# Designing an antibody against dTDP-4-dehydrorhamnose 3,5-epimerase

The target is dTDP-4-dehydrorhamnose 3,5-epimerase from Acidimicrobiia, possibly just one domain of it: MKATRSDAAGFAEVHEAYFSRVDPDAVRAWKRHSEMTVNVVVPVGHVRFVVAVDDETFQEFDLGPEHDYGRLTIEPGIWFGFKGGEEGGLVLNLANILHRPDEADGAELEHFDYIW

The starting antibody Fv, numbered sequentially along each chain: VH: QVQLQQSDAELVKPGASVKISCKASGYTLTDYFIHWVKQKPEQGLEWIGYIRVLTGSTKYNEKFKGKATLTADKSSSTAYMQLNSLTSEDSAVYFCKMGNRPYWGQGTTLTVSS VL: DIVMTQSQKFMSTSLGNRVSVTCKASQNIFNNLAWFQQKPGQSPKTLIYSATRRFSGVPDRFTGSGSGTDFTLTINNVQSEDLAEYFCQQQLSSPRTFGGGTKLEIK

Predicted complex (target, then binder):
Amino acid sequence: MKATRSDAAGFAEVHEAYFSRVDPDAVRAWKRHSEMTVNVVVPVGHVRFVVAVDDETFQEFDLGPEHDYGRLTIEPGIWFGFKGGEEGGLVLNLANILHRPDEADGAELEHFDYIW
Amino acid sequence: QVQLQQSDAELVKPGASVKISCKASGYTLTDYFIHWVKQKPEQGLEWIGYIRVLTGSTKYNEKFKGKATLTADKSSSTAYMQLNSLTSEDSAVYFCKMGNRPYWGQGTTLTVSS
Amino acid sequence: DIVMTQSQKFMSTSLGNRVSVTCKASQNIFNNLAWFQQKPGQSPKTLIYSATRRFSGVPDRFTGSGSGTDFTLTINNVQSEDLAEYFCQQQLSSPRTFGGGTKLEIK
Repeated sequence: MKATRSDAAGFAEVHEAYFSRVDPDAVRAWKRHSEMTVNVVVPVGHVRFVVAVDDETFQEFDLGPEHDYGRLTIEPGIWFGFKGGEEGGLVLNLANILHRPDEADGAELEHFDYIW
Repeated sequence: QVQLQQSDAELVKPGASVKISCKASGYTLTDYFIHWVKQKPEQGLEWIGYIRVLTGSTKYNEKFKGKATLTADKSSSTAYMQLNSLTSEDSAVYFCKMGNRPYWGQGTTLTVSS
Repeated sequence: DIVMTQSQKFMSTSLGNRVSVTCKASQNIFNNLAWFQQKPGQSPKTLIYSATRRFSGVPDRFTGSGSGTDFTLTINNVQSEDLAEYFCQQQLSSPRTFGGGTKLEIK
């Protein structure tokens, strides 16, 4: 299972790579980066990523080896969240910048009319 | 137990206006959407538009612009739809619905009769 | 506007049978589809959201399937209380258009 390729759509140079474990059914939302291009894969388990198109409209990506394995790119300025599947999952983030506390925003779950 | 309570049935004459209410109760959040749907007898459903109750922001089906006006009073958790210049084509049951949630109002029957 | 087509206006079945109601979108709506049940004189009842997910309290004999442009509501083991009209609605963009409905009858 490939994580990234320099010739693939959405590629951004990796400046920091890290793993995040997502517990079963755990919800982490909503987040927006002002600078980071988010590139993630889910090499183990299942994690649903949800991208807000607007306040009531969403696009879902079910990532995992037994789901839709691939690299998801989320551009700066786009709100997103995620939920662990029934057995949880492992997320690898291939960030194009080093972490900075002031480049990301959060919002309460209720800010978007999504049914988790 | 979330409930959307709509105002009573209306019988009105052509050319008049009517204002239908939809009061939300039992819902703990203050930021939500109320959608309005029209159903003529023996016919399908038509989406009219929505209002975001907290901000008053609206979106309309182009077919209903000028016919319907959506407003809300967030302090009373009540959304309103005003229908203007009524004709027999406006005779229908009108429903409110809370956004993407499964909560529907009971419907308000509007009869426009000369 | 996205046109939602339910090609069968009426369907007949017998108690205990399986029935499938179809809905076709005029363009890709991904999984942004809801199914509603409406009995005479009542408000619509939401059965399915996001094409496949049941709301709490909806019997598991109702299943939604499909994505993109072709969607199906399947009712297994049809019960007498399932006699109703079934509507699909796309929820991707405004106006949130409905299908024309499918009336389910027992023969």

All structures and effects described here are computed predictions, not experimental measurements.

## Around the target's Glu56 and Glu60

Problem: VH Y50I with VL R53I would impair recognition of the target. True?

Solution: True, predicted recognition falls sharply. In the template (the best design so far), VH Tyr50 only grazes the target's Glu56, while VL Arg53 forms a salt bridge with Glu60 despite lying near the target's Arg48. Isoleucine cannot supply that charge, which may contribute, but the new design has no reliable pose to inspect.

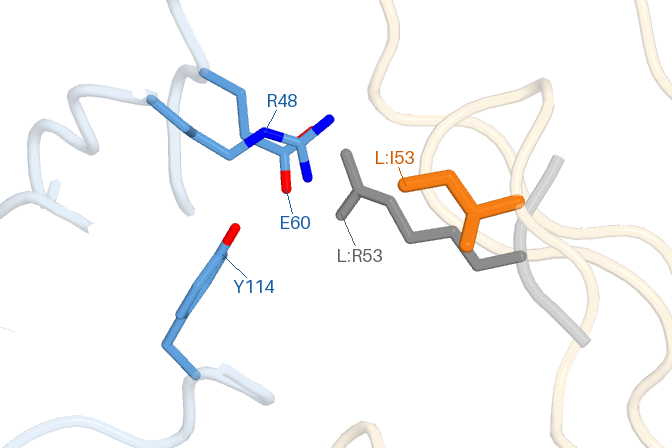
VL R53I beside the target's Arg48, Glu60 and Tyr114, with the old side chain gray, the new one orange and target residues blue. Here and below, any dashes link polar atoms that lie close in one sampled model; the text counts only contacts that most of the models share.

Problem: How would VH G99N, VH N100Y and VL F30K change the interaction?

Solution: They are predicted to weaken it greatly, leaving no dependable pose. VH Asn100 hydrogen-bonds to the backbone of the target's Glu56 and Asp113, while VH Gly99 and VL Phe30 make only glancing contact. Two larger side chains in CDR-H3 may crowd this spot.

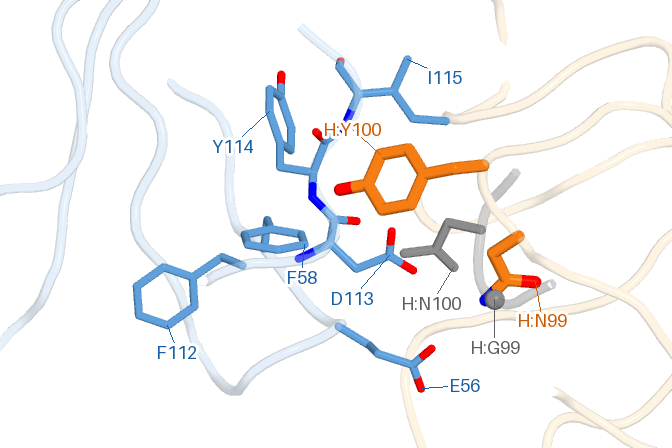
VH N100Y and G99N, overlaid on the template's pose near the target's Glu56, Phe58 and Asp113.

## Light-chain edges and the heavy-chain loops

Problem: Good or bad for binding: VL F30N, Y49F and L92Y?

Solution: Good, the prediction says, and this becomes the template. VL Phe49 rests on the target's Ile115 as tyrosine did, so the hydroxyl looks dispensable. VL Asn30 still brushes Gln59, and VL Tyr92 now lightly touches Gln59 as well as Thr57. Meanwhile, VL Arg53 trades its Glu60 salt bridge for hydrogen bonds to the backbone of Ile115 and Trp116. No single change can claim the gain.

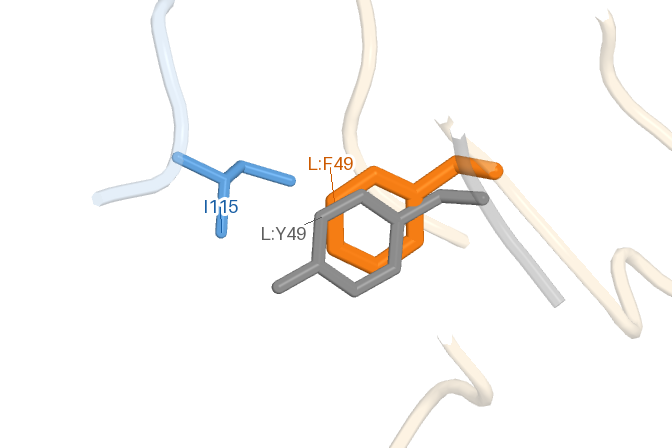
VL Y49F next to the target's Ile115.

Problem: Do VH F33N, VH G99Y and VL Q91E give better affinity than the template has?

Solution: No, predicted affinity is far poorer, and the pose is unresolved. VH Phe33 lies against the target's Asp55, Glu56 and Asp113, a span asparagine may be too small to cover. Tyrosine at VH 99 adds bulk nearby, and glutamate at VL 91, where glutamine skimmed Thr57, brings negative charge toward an acidic surface. Any of these could hurt.

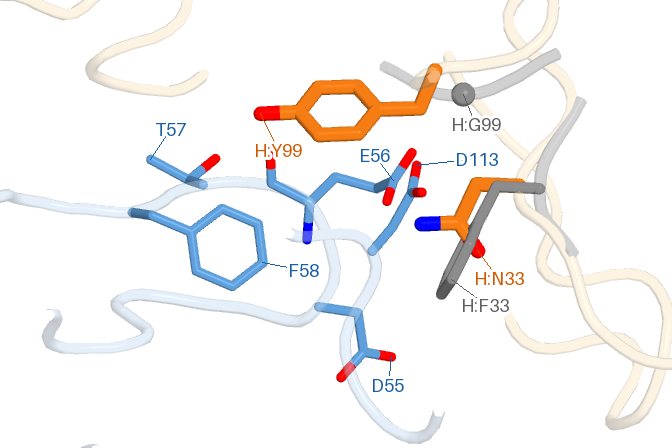
VH F33N and G99Y, overlaid on the template's pose by the target's Asp55, Glu56 and Asp113.

## CDR-H2 and CDR-L2

Problem: VH K59H with VL T52S would impair recognition. True?

Solution: Not true; predicted recognition improves, and both changes carry forward. VH Lys59 had a salt bridge with the target's Asp54, whereas histidine makes no lasting contact. Neither threonine nor serine at VL 52 holds the target steadily. The contacts don't explain the gain, but that salt bridge appears expendable.

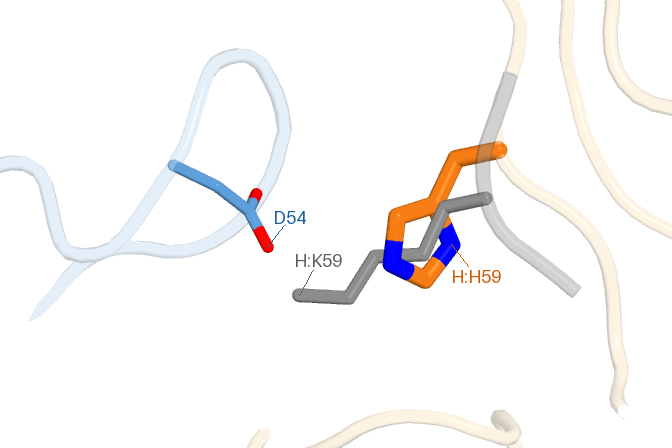
VH K59H near the target's Asp54.

## Facing the target's Asp55 and Asp113

Problem: How would VH F33H and N100R change the interaction?

Solution: They would weaken it substantially in the model. VH His33 adds hydrogen bonds to the target's Asp55 and Glu56 but loses phenylalanine's contact with Asp113. VH Arg100 leans on Phe58 and Tyr114 and still bonds to the Asp113 backbone, yet gives up asparagine's other hydrogen bonds, including the one to Glu56. VH Tyr50 also gains contacts with Asp54 and Asp55. These additions apparently cannot replace the original fit.

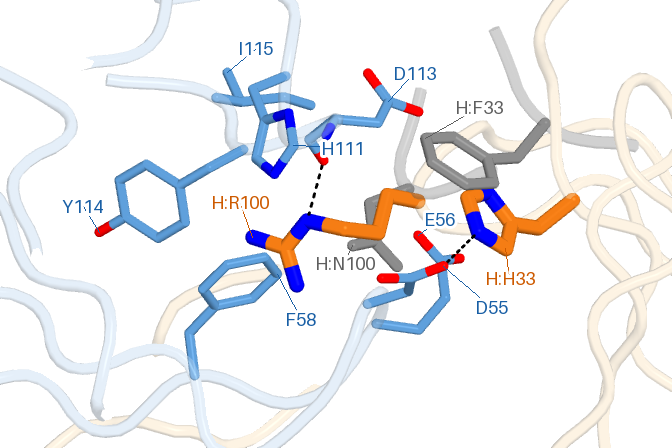
VH N100R and F33H among the target's Asp55, Glu56, Phe58, Asp113 and Tyr114.

Problem: Good or bad for binding: VH F33Y and R52Q?

Solution: Very bad, as modelled. VH Tyr33 gains a hydrogen bond to the target's Asp55 but lets go of Asp113. VH Arg52 had both a salt bridge to Asp55 and a bond to the His111 backbone; the shorter, neutral glutamine merely grazes Asp55. The pose shifts, and VL Asn31 and Asn32 lose their hydrogen bonds to Glu60 and the Phe58 backbone.

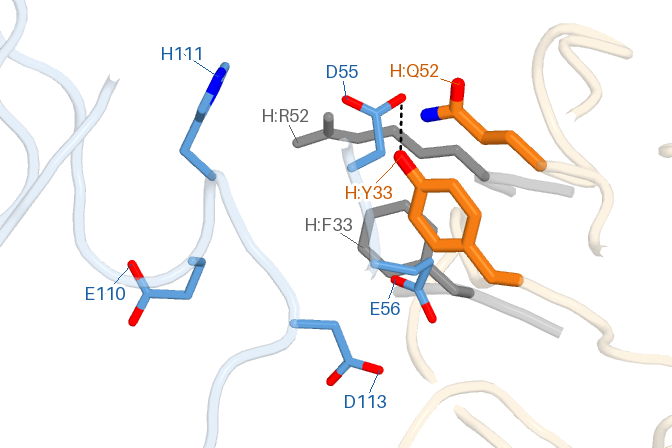
VH F33Y and R52Q with the target's Asp55, Glu56, His111 and Asp113.

## The light chain along the target's strand and tail

Problem: Do VL R53Q and R96G give better affinity than the template has?

Solution: No, expected affinity is much poorer, with no trustworthy pose. VL Arg53 bonds to the backbone of the target's Ile115 and Trp116, and VL Arg96 to that of Glu56. Glutamine has less reach and glycine has no side chain. Removing two positive charges opposite an acidic surface probably adds to the cost.

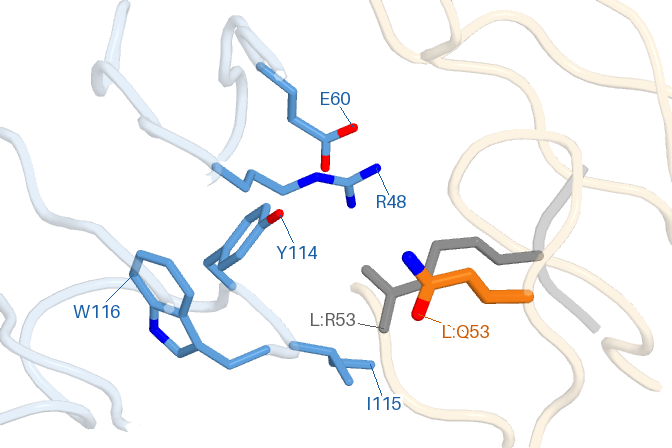
VL R53Q near the target's Arg48, Glu60, Ile115 and Trp116.

Problem: VH F33Y with VL F49S would impair recognition. True?

Solution: True, and the predicted loss is large. This time VH Tyr33 keeps all three of phenylalanine's partners and adds a hydrogen bond to the target's Asp55. VL Ser49, however, loses the ring's contact with Ile115, and VL Arg53 drops its bond to Trp116. Lost hydrophobic cover on Ile115 is a plausible cause, though tyrosine is not cleared.

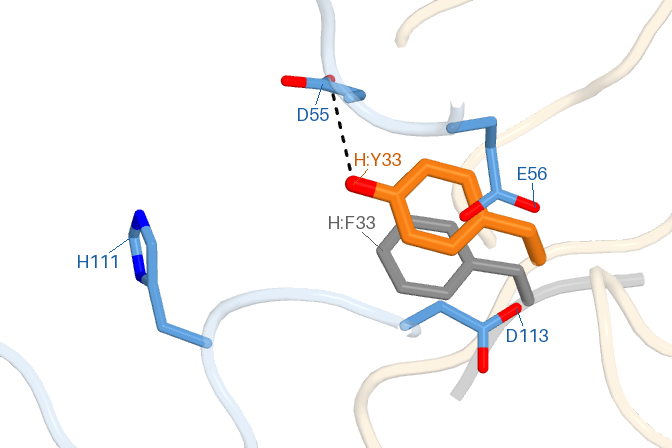
VH F33Y against the target's Asp55, Glu56 and Asp113.

Problem: How would VH R52S and VL S50Y change the interaction?

Solution: The prediction is a much weaker interaction with no settled pose. Serine at VH 52 is unlikely to bridge the target's Asp55 and His111 as arginine does. VL Ser50 hydrogen-bonds to Glu60, and a tyrosine ring may not fit in its place.

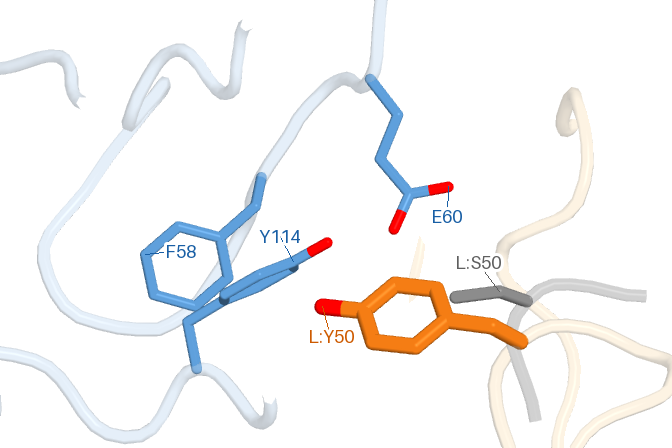
VL S50Y beside the target's Phe58, Glu60 and Tyr114.

## Between the target's Glu56 and Glu110

Problem: Good or bad for binding: VH H35N, VH Y50K and VL R53F?

Solution: Bad by a wide predicted margin. The antibody takes a different pose. VH His35 and Tyr50 both contacted the target's Glu56, histidine through a hydrogen bond. Now VH Asn35 bonds to Asp113, and VH Lys50 pairs with Asp113 and reaches Glu110. VL Phe53 makes no stable contact where arginine held the target's tail. The new salt bridge seems a poor exchange for the old anchors.

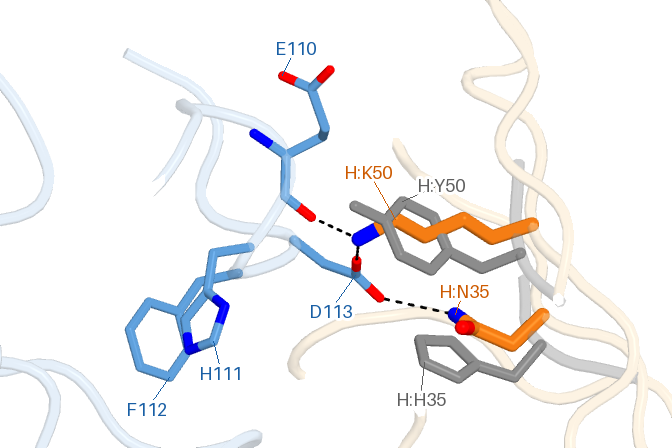
VH Y50K and H35N near the target's Glu110, His111 and Asp113, with the template overlaid on the new pose.

Problem: Do VH L29S and Y50P give better affinity than the template has?

Solution: Yes, predicted affinity is better, making this the new template. VH Leu29 sat against the target's Glu110 and VH Tyr50 against Glu56; serine and proline only brush them. Taking bulky groups away from carboxylates might help, but the contacts alone don't account for the improvement.

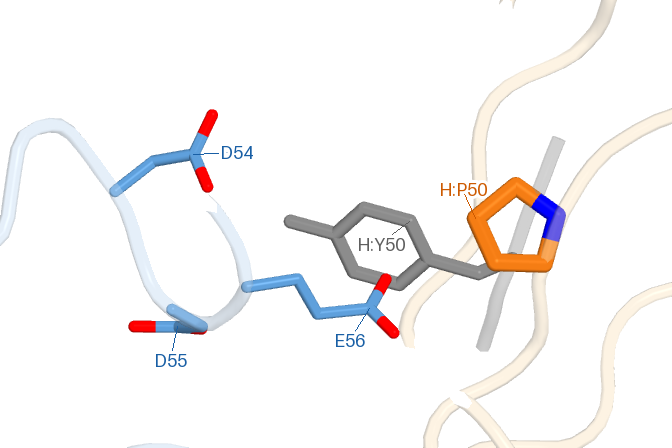
VH Y50P by the target's Asp54, Asp55 and Glu56.

## Charged and aromatic side chains in both chains

Problem: VH R52K with VH R101K would impair recognition. True?

Solution: True, severely so in the model, which finds no convincing pose. Each arginine combines a salt bridge with a backbone hydrogen bond: VH Arg52 to the target's Asp55 and His111, VH Arg101 to Asp113 and Tyr114. The latter also lies against Ile115. Lysine keeps the charge, so arginine's broad, forked tip probably matters at one or both sites.

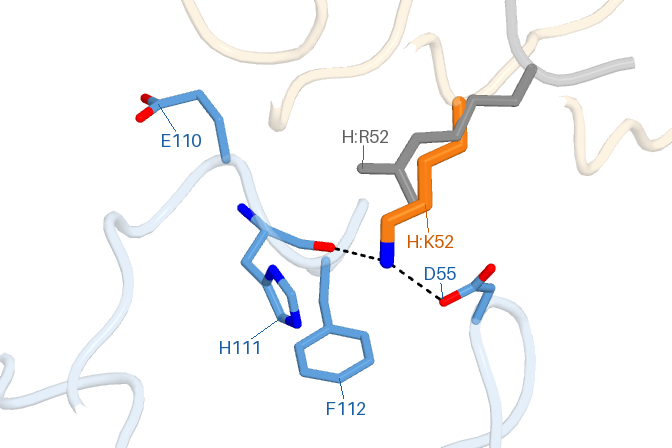
VH R52K near the target's Asp55, Glu110 and His111.

Problem: How would VH F33L and VL F49H change the interaction?

Solution: They are expected to weaken it markedly. VL His49 still touches the target's Ile115, but VH Leu33 keeps only Asp55 and Asp113, missing Glu56. The pose shifts, bringing CDR-H1 onto Glu110 and His111, while VH His35 and Asn100 lose their bonds to Glu56. Phenylalanine's flat ring may help hold that glutamate in place.

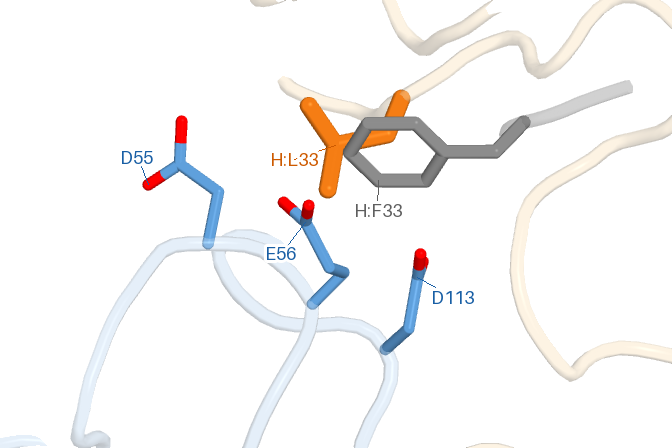
VH F33L with the target's Asp55, Glu56 and Asp113.

Problem: Good or bad for binding: VL N32L, R53K and R96K?

Solution: Very bad in the prediction, and the pose is uncertain. Leucine cannot reproduce VL Asn32's side-chain hydrogen bonding at the target's Phe58 backbone. In this template, VL Arg53 pairs with Glu60 again and also bonds to Tyr114, Ile115 and Trp116, likely too much for one lysine. VL Arg96's bond to the Glu56 backbone is at risk too.

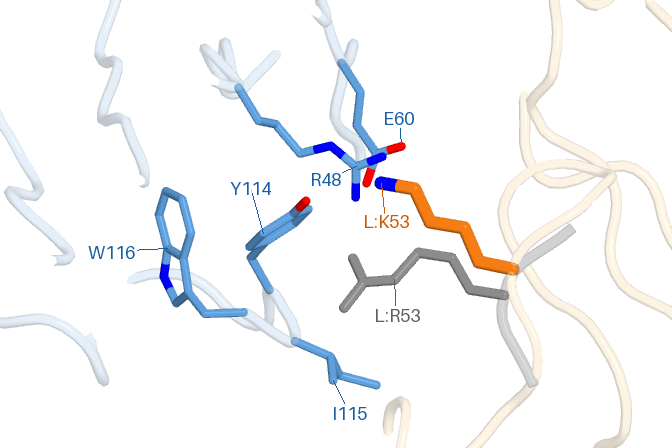
VL R53K, overlaid on the template's pose by the target's Glu60, Tyr114, Ile115 and Trp116.

## What this target wants

The best design combines VH L29S, Y50P and K59H with VL F30N, Y49F, T52S and L92Y. It is predicted to bind far better than the start, with a confidently modelled interface.

Its sequence: VH: QVQLQQSDAELVKPGASVKISCKASGYTSTDYFIHWVKQKPEQGLEWIGPIRVLTGSTHYNEKFKGKATLTADKSSSTAYMQLNSLTSEDSAVYFCKMGNRPYWGQGTTLTVSS VL: DIVMTQSQKFMSTSLGNRVSVTCKASQNINNNLAWFQQKPGQSPKTLIFSASRRFSGVPDRFTGSGSGTDFTLTINNVQSEDLAEYFCQQQYSSPRTFGGGTKLEIK

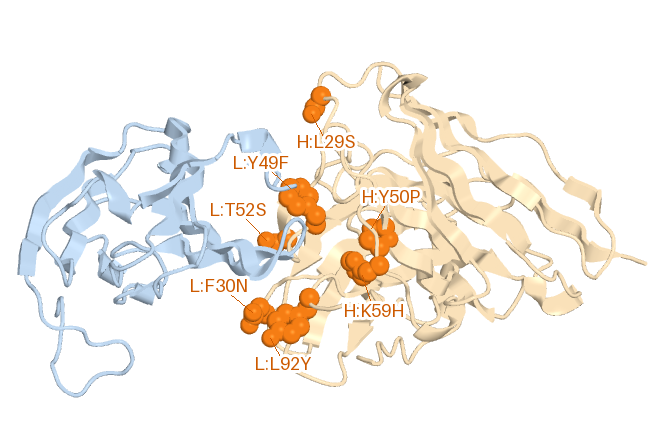
The final complex, with the target pale blue, the antibody pale orange and side chains that differ from the start as orange spheres.

The predictions favor arginines that reach both acidic side chains and exposed backbone. VH Arg52 serves the target's Asp55 and His111, VH Arg101 its Asp113 and Tyr114, and VL Arg53 its Glu60 and tail. VL Arg96 adds a bond to the Glu56 backbone.

Around these, they favor compact hydrogen-bonding residues: VH His35 and Asn100 at Glu56, and VL Asn31 and Asn32 at Glu60 and Phe58. Aromatic rings complete the fit, with VH Phe33 across Asp55, Glu56 and Asp113, and VL Phe49 and Phe55 on Ile115.

The room for improvement appears to lie at lighter or peripheral contacts. Since changes always came in groups, individual roles remain inferences. Still, the models argue against swapping these arginines even for lysine, enlarging VH 99 and 100, replacing VH Phe33, or stripping the ring from VL 49.